The target was a Clostridium protein of the ferric uptake regulator family, whose members are typically metal-sensing regulators of transcription. Its site combined a helical face, with exposed aromatic and basic side chains, and a neighbouring acidic turn between strands.

Target sequence: MQELLEEIRNSLKEKGYKITQPREKVLDIIIKNQYKHLTSDEIYVLIKKDYPKIGISTVYRTMQLLERINIVCKFDSDEEGIRYELMEPNDKYQHPHLICKNCNKVYPVKDINLEQIKNKIDKNFNLKIIDYSLKFYGICKNCSKL

Starting binder, a 73-residue minibinder with two helices: GSSSSSSQEALDREFQRLLRAQRRVRRQIREVSRQLRQSGGSSGRRRLRRELRRLRQMARALRRAMEAVLKSA

This is the structural model for those sequences.
């Protein structure tokens, strides 16, 4: 946990960003909840417990910064809004998401290697993919029992 | 006093207004989506789908407005 926080601090410094107290509080919450998918509102509620002077727009602005520099990735749901997840070290692409068409729950797909598909596209179109986002739509197990 | 401090407070108030509106629209999206999952009739589903599309457009417009306020620092 401390090692991951230090890596993130160094990445921010390398990109020319200052480590302000509000940014530290946001990072603390993200790292403590690294396996959850939090909204900016949920992050705000958690920070306010220990730092009541934090502004909601500051939390939103910080999450946009962290997403822009690939510390977190976002996935958008009409019912749930934007949720954030800490990027794994050395991940350059957001992992795919499964969306249940019946209940609209979103499930991250981890440990799927799309490298062969990416390489085939790069070769076939003589270009270099620099980013992608992949969503699968289906029916989750709970909904398929109906 | 300071124009930057007063300007930041005005931006925070505007952001909070937009956020409250977005929360209201998102609650409506959740309710309409729930009704769609429970609906059996095709005509009732079509009306609910039209309403959901309108709410989604509203949510996207609010998101753009919120992002614009955040950039206006």

Initially, binder F15, L19 and L70 lay around target Y60, while binder arginines reached target D41 and the acidic stretch from D76 to E80. All structures and effects described here came from computation, not experiment. Each mutant was built on, and compared with, the best binder so far, called the parent sequence.

## Mutant 1: positions 44, 63, 70 and 71

According to the prediction, the mutant with G44->R, R63->F, L70->N and K71->A bound better than the parent sequence. Binder F63 kept the arginine's packing on target I82 but gave up its salt bridge to target D76, which binder R26 took over. N70 retained only target R61 among the leucine's partners, A71 grazed target Q64, and R44 made no lasting contact. Binder E67 also settled against target Q64. No mutation could be credited alone, and all four were carried forward.

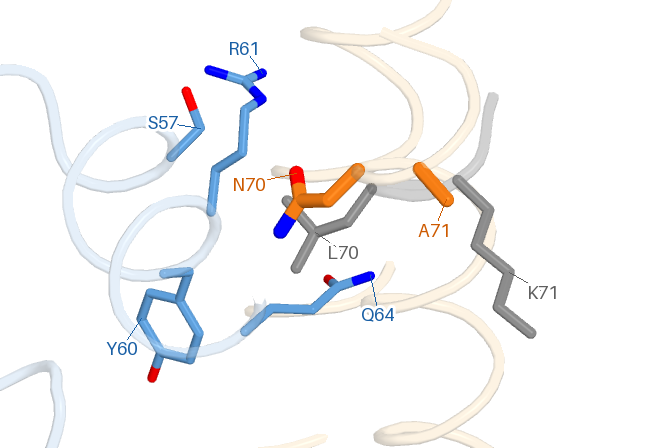
L70->N and K71->A near target S57, Y60, R61 and Q64, with old side chains gray, new ones orange and target residues blue. The close-ups each come from a single predicted structure, whose polar contacts are dashed; the description keeps to bonds found in a majority of the models.

## Mutant 2: position 67

E67->D was predicted to lower affinity relative to the parent sequence. The binder's glutamate had formed a salt bridge with target K74 and a backbone hydrogen bond to target Q64, despite lying near the target's own E67. Aspartate still packed on Q64 but lost both bonds, pairing with target R68 instead. The extra reach of glutamate probably mattered, and it was retained.

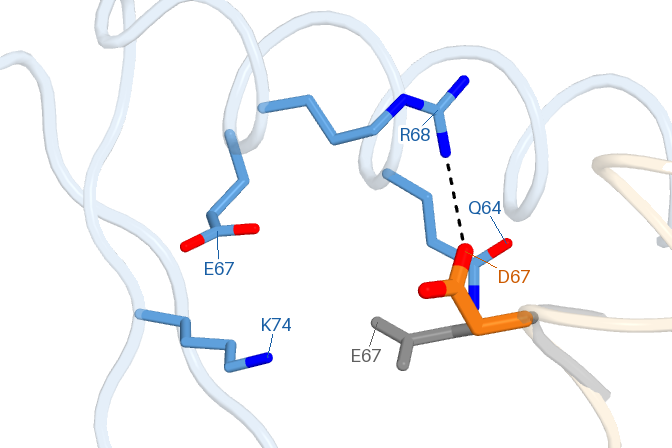
E67->D beside target Q64, E67, R68 and K74.

## Mutant 3: positions 16, 29, 30 and 73

Compared with the parent sequence, the binder carrying Q16->M, I29->K, R30->F and A73->S showed a large loss of predicted affinity. No reliable binding mode emerged. In the parent, I29 had rested on target D78 and E79, and R30 had hydrogen-bonded to the E79 backbone, while Q16 and A73 were peripheral. Disturbing the contacts with the acidic turn was one possible cause.

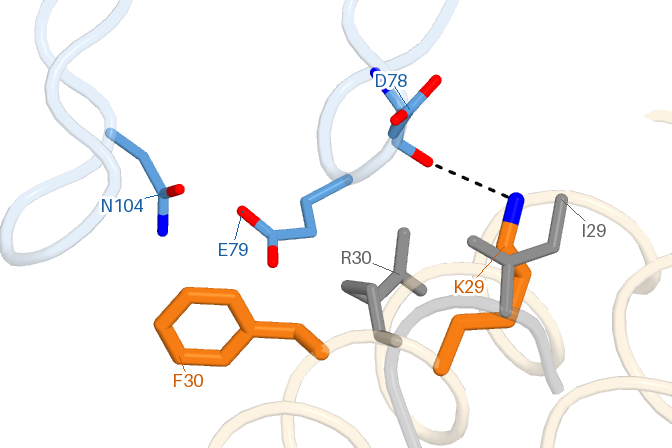
R30->F and I29->K near target D78, E79 and N104.

## Mutant 4: positions 23, 37, 56 and 60

R23->F, R37->F, R56->K and R60->E were together expected to weaken binding greatly. Binder R23, R37 and R56 had formed salt bridges with target D41, E79 and D78, respectively, whereas R60 had no steady partner. The mutant could not be placed with confidence. Removing so much positive charge while adding an acid plausibly suited this acidic surface poorly.

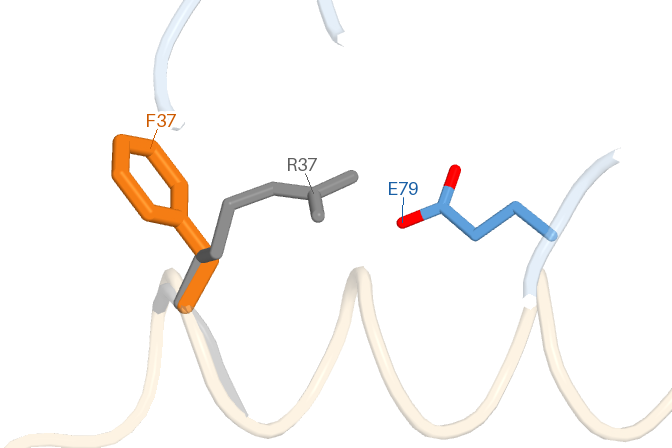
R37->F near target E79, with the mutant overlaid on the parent's pose.

## Mutant 5: position 22

With Q22->Y, modelled affinity rose above that of the parent sequence. The glutamine had made no steady contact, but the tyrosine packed against target Y60, probably because its broad ring could cover exposed aromatic surface. Binder D12 and F15 also engaged target R61, although binder R26 and R30 lost some contacts with the acidic stretch. Y22 was carried forward.

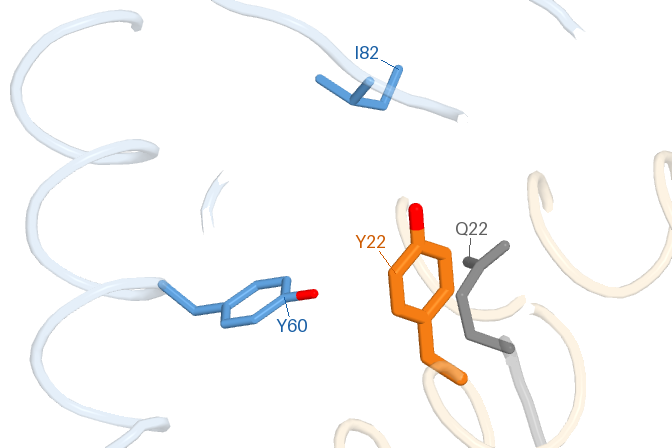
Q22->Y beside target Y60 and I82.

## Mutant 6: positions 15, 23, 33 and 67

In the model, F15->H, R23->S, S33->T and E67->M made the binder bind far worse, leaving its position uncertain. Binder F15 had covered target S57, Y60 and R61, and S33 had touched target E79. Binder R23 and E67 had paired with target D41 and K74. A more polar ring and the loss of those charges could each have contributed.

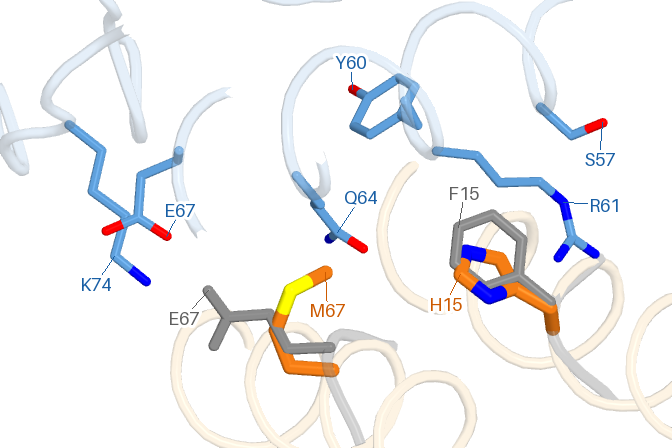
F15->H and E67->M overlaid on the parent's pose, near target S57, Y60, R61, Q64, E67 and K74.

## Mutant 7: position 33

According to the prediction, the S33->G mutant bound about as well as the parent sequence. Serine had packed on target E79, which glycine only brushed, and binder F63 slipped off target Y60. The serine side chain apparently contributed little, but the parent stayed unchanged.

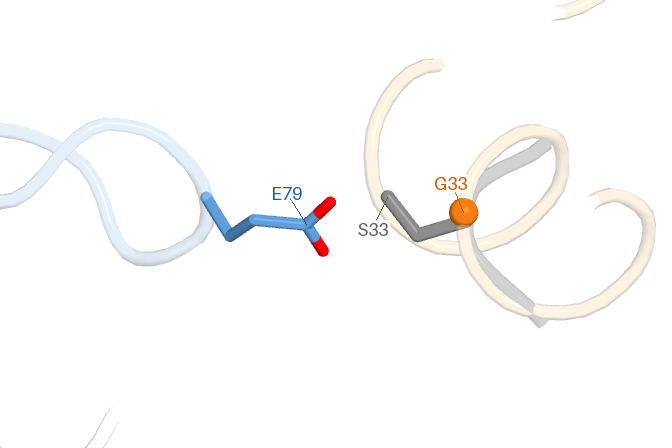
S33->G beside target E79.

## Mutant 8: positions 12, 15, 26 and 63

D12->L, F15->Y, R26->H and F63->Y left predicted affinity roughly unchanged. The new tyrosines added hydrogen bonds, Y15 to target Q64 and Y63 to target Y84. However, L12 merely packed on target R61 where aspartate had formed a salt bridge, and H26 lost the arginine's hydrogen bonds to the backbone of target D78 and E79. Gains and losses may have cancelled, and none of the mutations was kept.

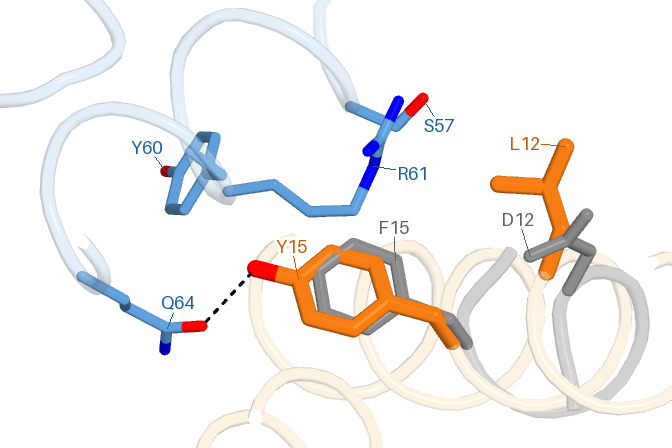
F15->Y and D12->L near target S57, Y60, R61 and Q64.

## Mutant 9: positions 12, 26, 37 and 67

Against the parent sequence, the binder carrying D12->Q, R26->H, R37->Q and E67->Q showed a steep drop in computed affinity and had no dependable pose. The glutamines removed charges that had paired with target R61, E79 and K74. Because mutant 8 had tolerated H26 and an uncharged residue 12, suspicion fell on positions 37 and 67, or on the accumulated losses.

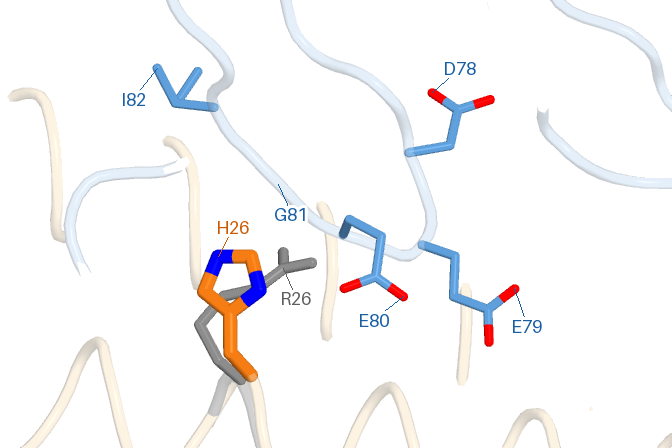
R26->H overlaid on the parent's pose, near target D78, E79, E80, G81 and I82.

## Mutant 10: positions 16, 29, 30 and 56

Q16->D, I29->V, R30->K and R56->L were expected to improve binding. Where glutamine had hardly reached target S57, D16 hydrogen-bonded to it and formed a salt bridge with target R61, a natural partner for an acid. V29 packed more closely on target E79, L56 kept the contact with target D78, and position 30 remained unengaged. Binder R60 gained a salt bridge to D78 and binder L52 met E79, while binder R37 lost its bridge. All four mutations were carried forward, their separate contributions unresolved.

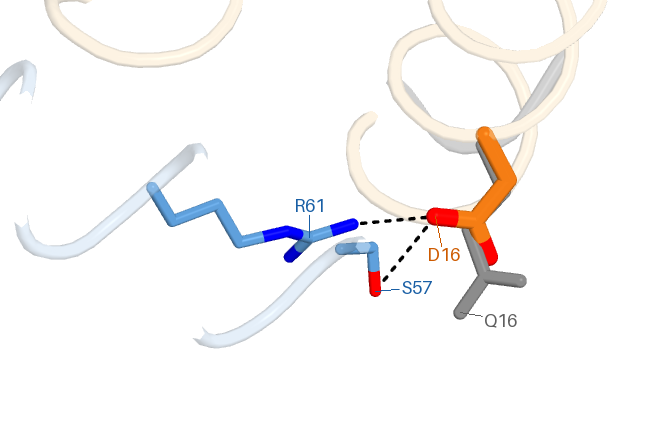
Q16->D beside target S57 and R61.

## Mutant 11: position 33

The S33->Y mutant's predicted affinity stayed about level with the parent sequence. Tyrosine traded serine's hydrogen bond to target E79 for packing across target D78, E79 and N104. Binder K30 and R37 gained salt bridges, but binder V29 and L52 lost hold of E79. The exchange seemed to bring no net benefit, so serine remained.

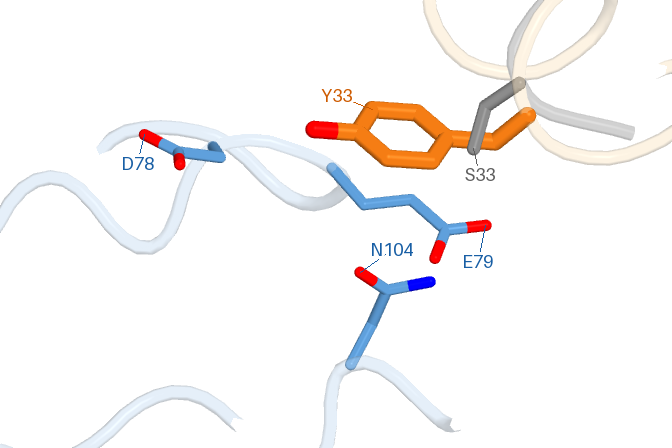
S33->Y beside target D78, E79 and N104.

## Mutant 12: positions 22, 29, 63 and 71

Y22->K, V29->A, F63->M and A71->D made the binder bind much worse in the prediction. K22 hydrogen-bonded to target Y60, and D71 bonded to target Q64 and R68. Yet A29 no longer reached target E79, M63 lost the ring's packing on target Q64 and I82, and binder F15 drew away from target R61 and Q64. The new polar bonds apparently could not replace the lost packing.

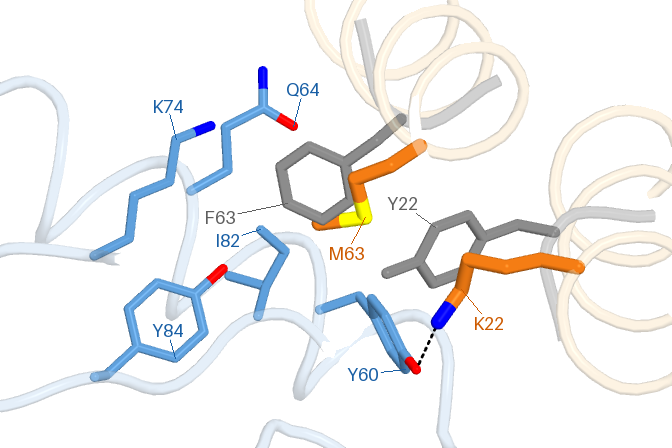
F63->M and Y22->K near target Y60, Q64, K74, I82 and Y84.

## Mutant 13: position 23

The R23->L mutant was predicted to bind much like the parent sequence. Arginine had paired with target D41 and leaned on target I56, whereas leucine packed on target Y60. The salt bridge thus seemed replaceable by a nonpolar contact, although R23 was kept.

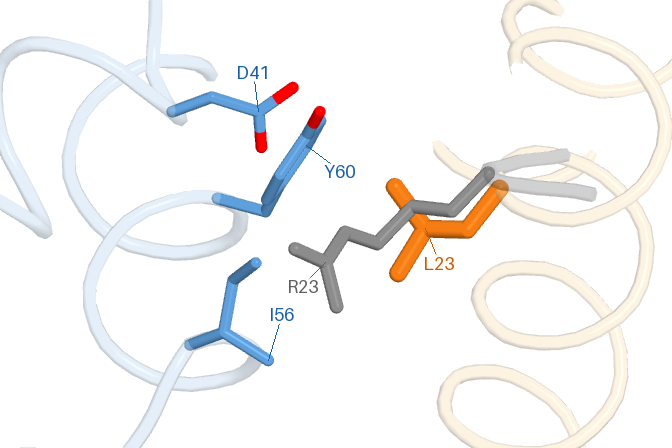
R23->L near target D41, I56 and Y60.

## Mutant 14: positions 12, 19, 56 and 71

For D12->R, L19->F, L56->M and A71->W, the forecast was a sharp decline in affinity, with no trustworthy placement. R12 put a positive charge where aspartate had paired with target R61. Larger rings replaced L19, which had fitted against target I56, S57 and Y60, and A71, beside target R68; L56 had rested on target D78. Repulsion and crowding were both plausible explanations.

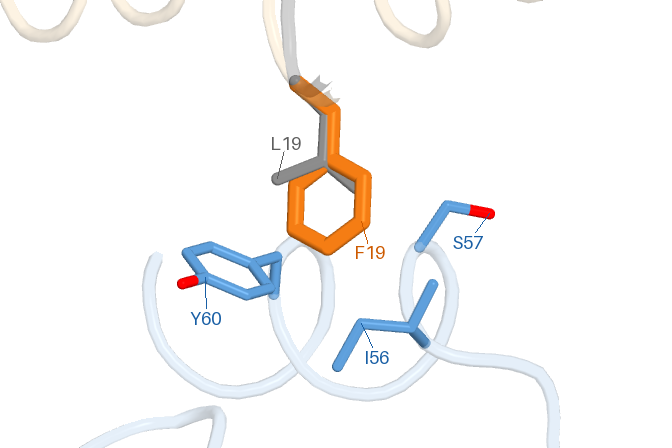
L19->F overlaid on the parent's pose, near target I56, S57 and Y60.

## Mutant 15: position 12

The binder carrying D12->E showed essentially no change in predicted affinity. Glutamate only skimmed target R61, losing the aspartate's salt bridge and backbone hydrogen bond. Those bonds appeared dispensable, perhaps because binder D16 also served R61. The parent sequence was retained.

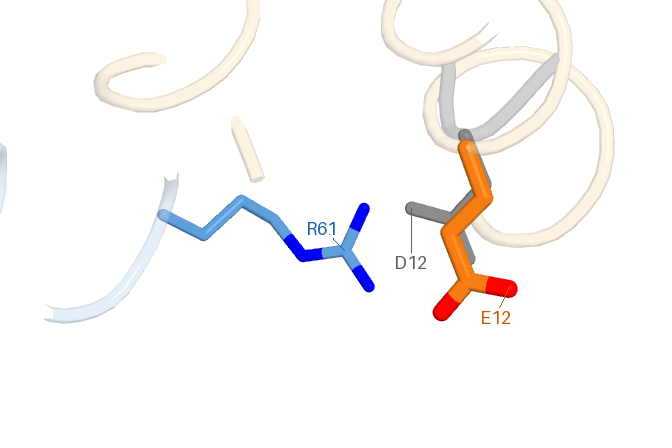
D12->E beside target R61.

## Mutant 16: positions 15, 16, 23 and 60

F15->W, D16->E, R23->D and R60->G were expected to weaken binding severely, and the binder adopted a different pose. W15 kept the phenylalanine's partners and hydrogen-bonded to target Q64. E16 still bonded to target S57 but not to R61, while D23 and G60 gave up the salt bridges to target D41, D76 and D78. Poorer charge matching was a likely cause.

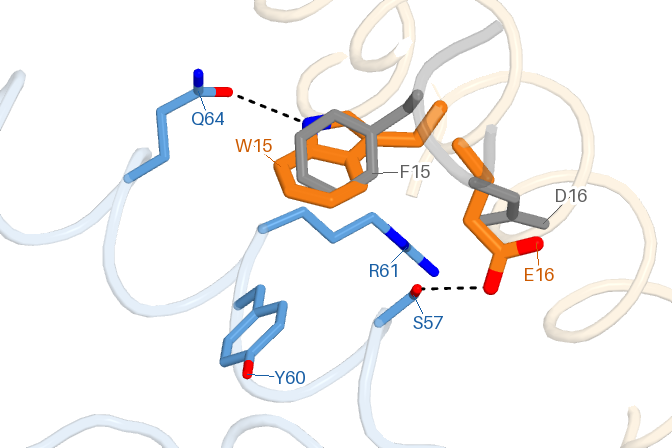
F15->W and D16->E near target S57, Y60, R61 and Q64.

## Mutant 17: positions 56, 60, 70 and 71

With L56->I, R60->M, N70->R and A71->S, computed affinity sank far below the parent sequence, and no convincing complex formed. Binder R60 had bridged target D76 and D78, and N70 had hydrogen-bonded to target Q64 and the R61 backbone. Methionine offered no charge, and R70 may have been repelled by R61. The changes at L56 and A71, which had touched target D78 and R68, were milder but could not be excluded.

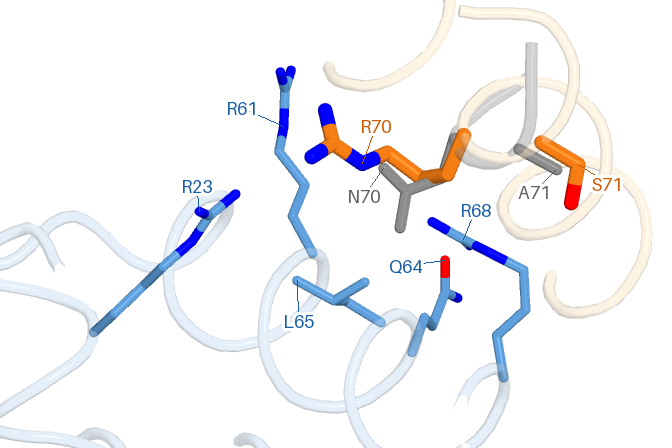
N70->R and A71->S overlaid on the parent's pose, near target R23, R61, Q64, L65 and R68.

## What the predictions favored

The best design overall was mutant 10, which included the mutations of mutants 1 and 5. It had a confidently modelled interface and was predicted to bind far better than the starting binder.

Final sequence: GSSSSSSQEALDREFDRLLRAYRRVRRQVKEVSRQLRQSGGSSRRRRLRRELRRLLQMARALFRAMEAVNASA

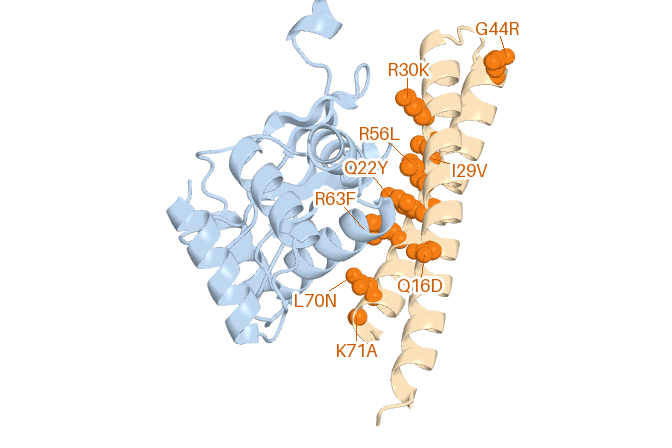
The final complex, with the target pale blue, the binder pale orange and side chains that differ from the start as orange spheres.

The predictions favored aromatic and other nonpolar side chains around target Y60: binder F15, L19, Y22, F63 and M66. Of these, only Y22 was shown to help on its own. The target's basic face suited acidic or polar partners, with binder D16 and N70 at R61 and the long binder E67 reaching K74. The acidic turn suited binder arginines at 26 and 60, flanked by aliphatic V29, L52 and L56. Binder positions 12, 23 and 33 tolerated the single substitutions tried.

The predictions argued against shortening binder E67. Less certainly, because these changes came in groups, they also disfavored removing the charge of binder R60, placing arginine near target R61, dropping the rings at binder positions 22 and 63, and stripping several salt bridges at once.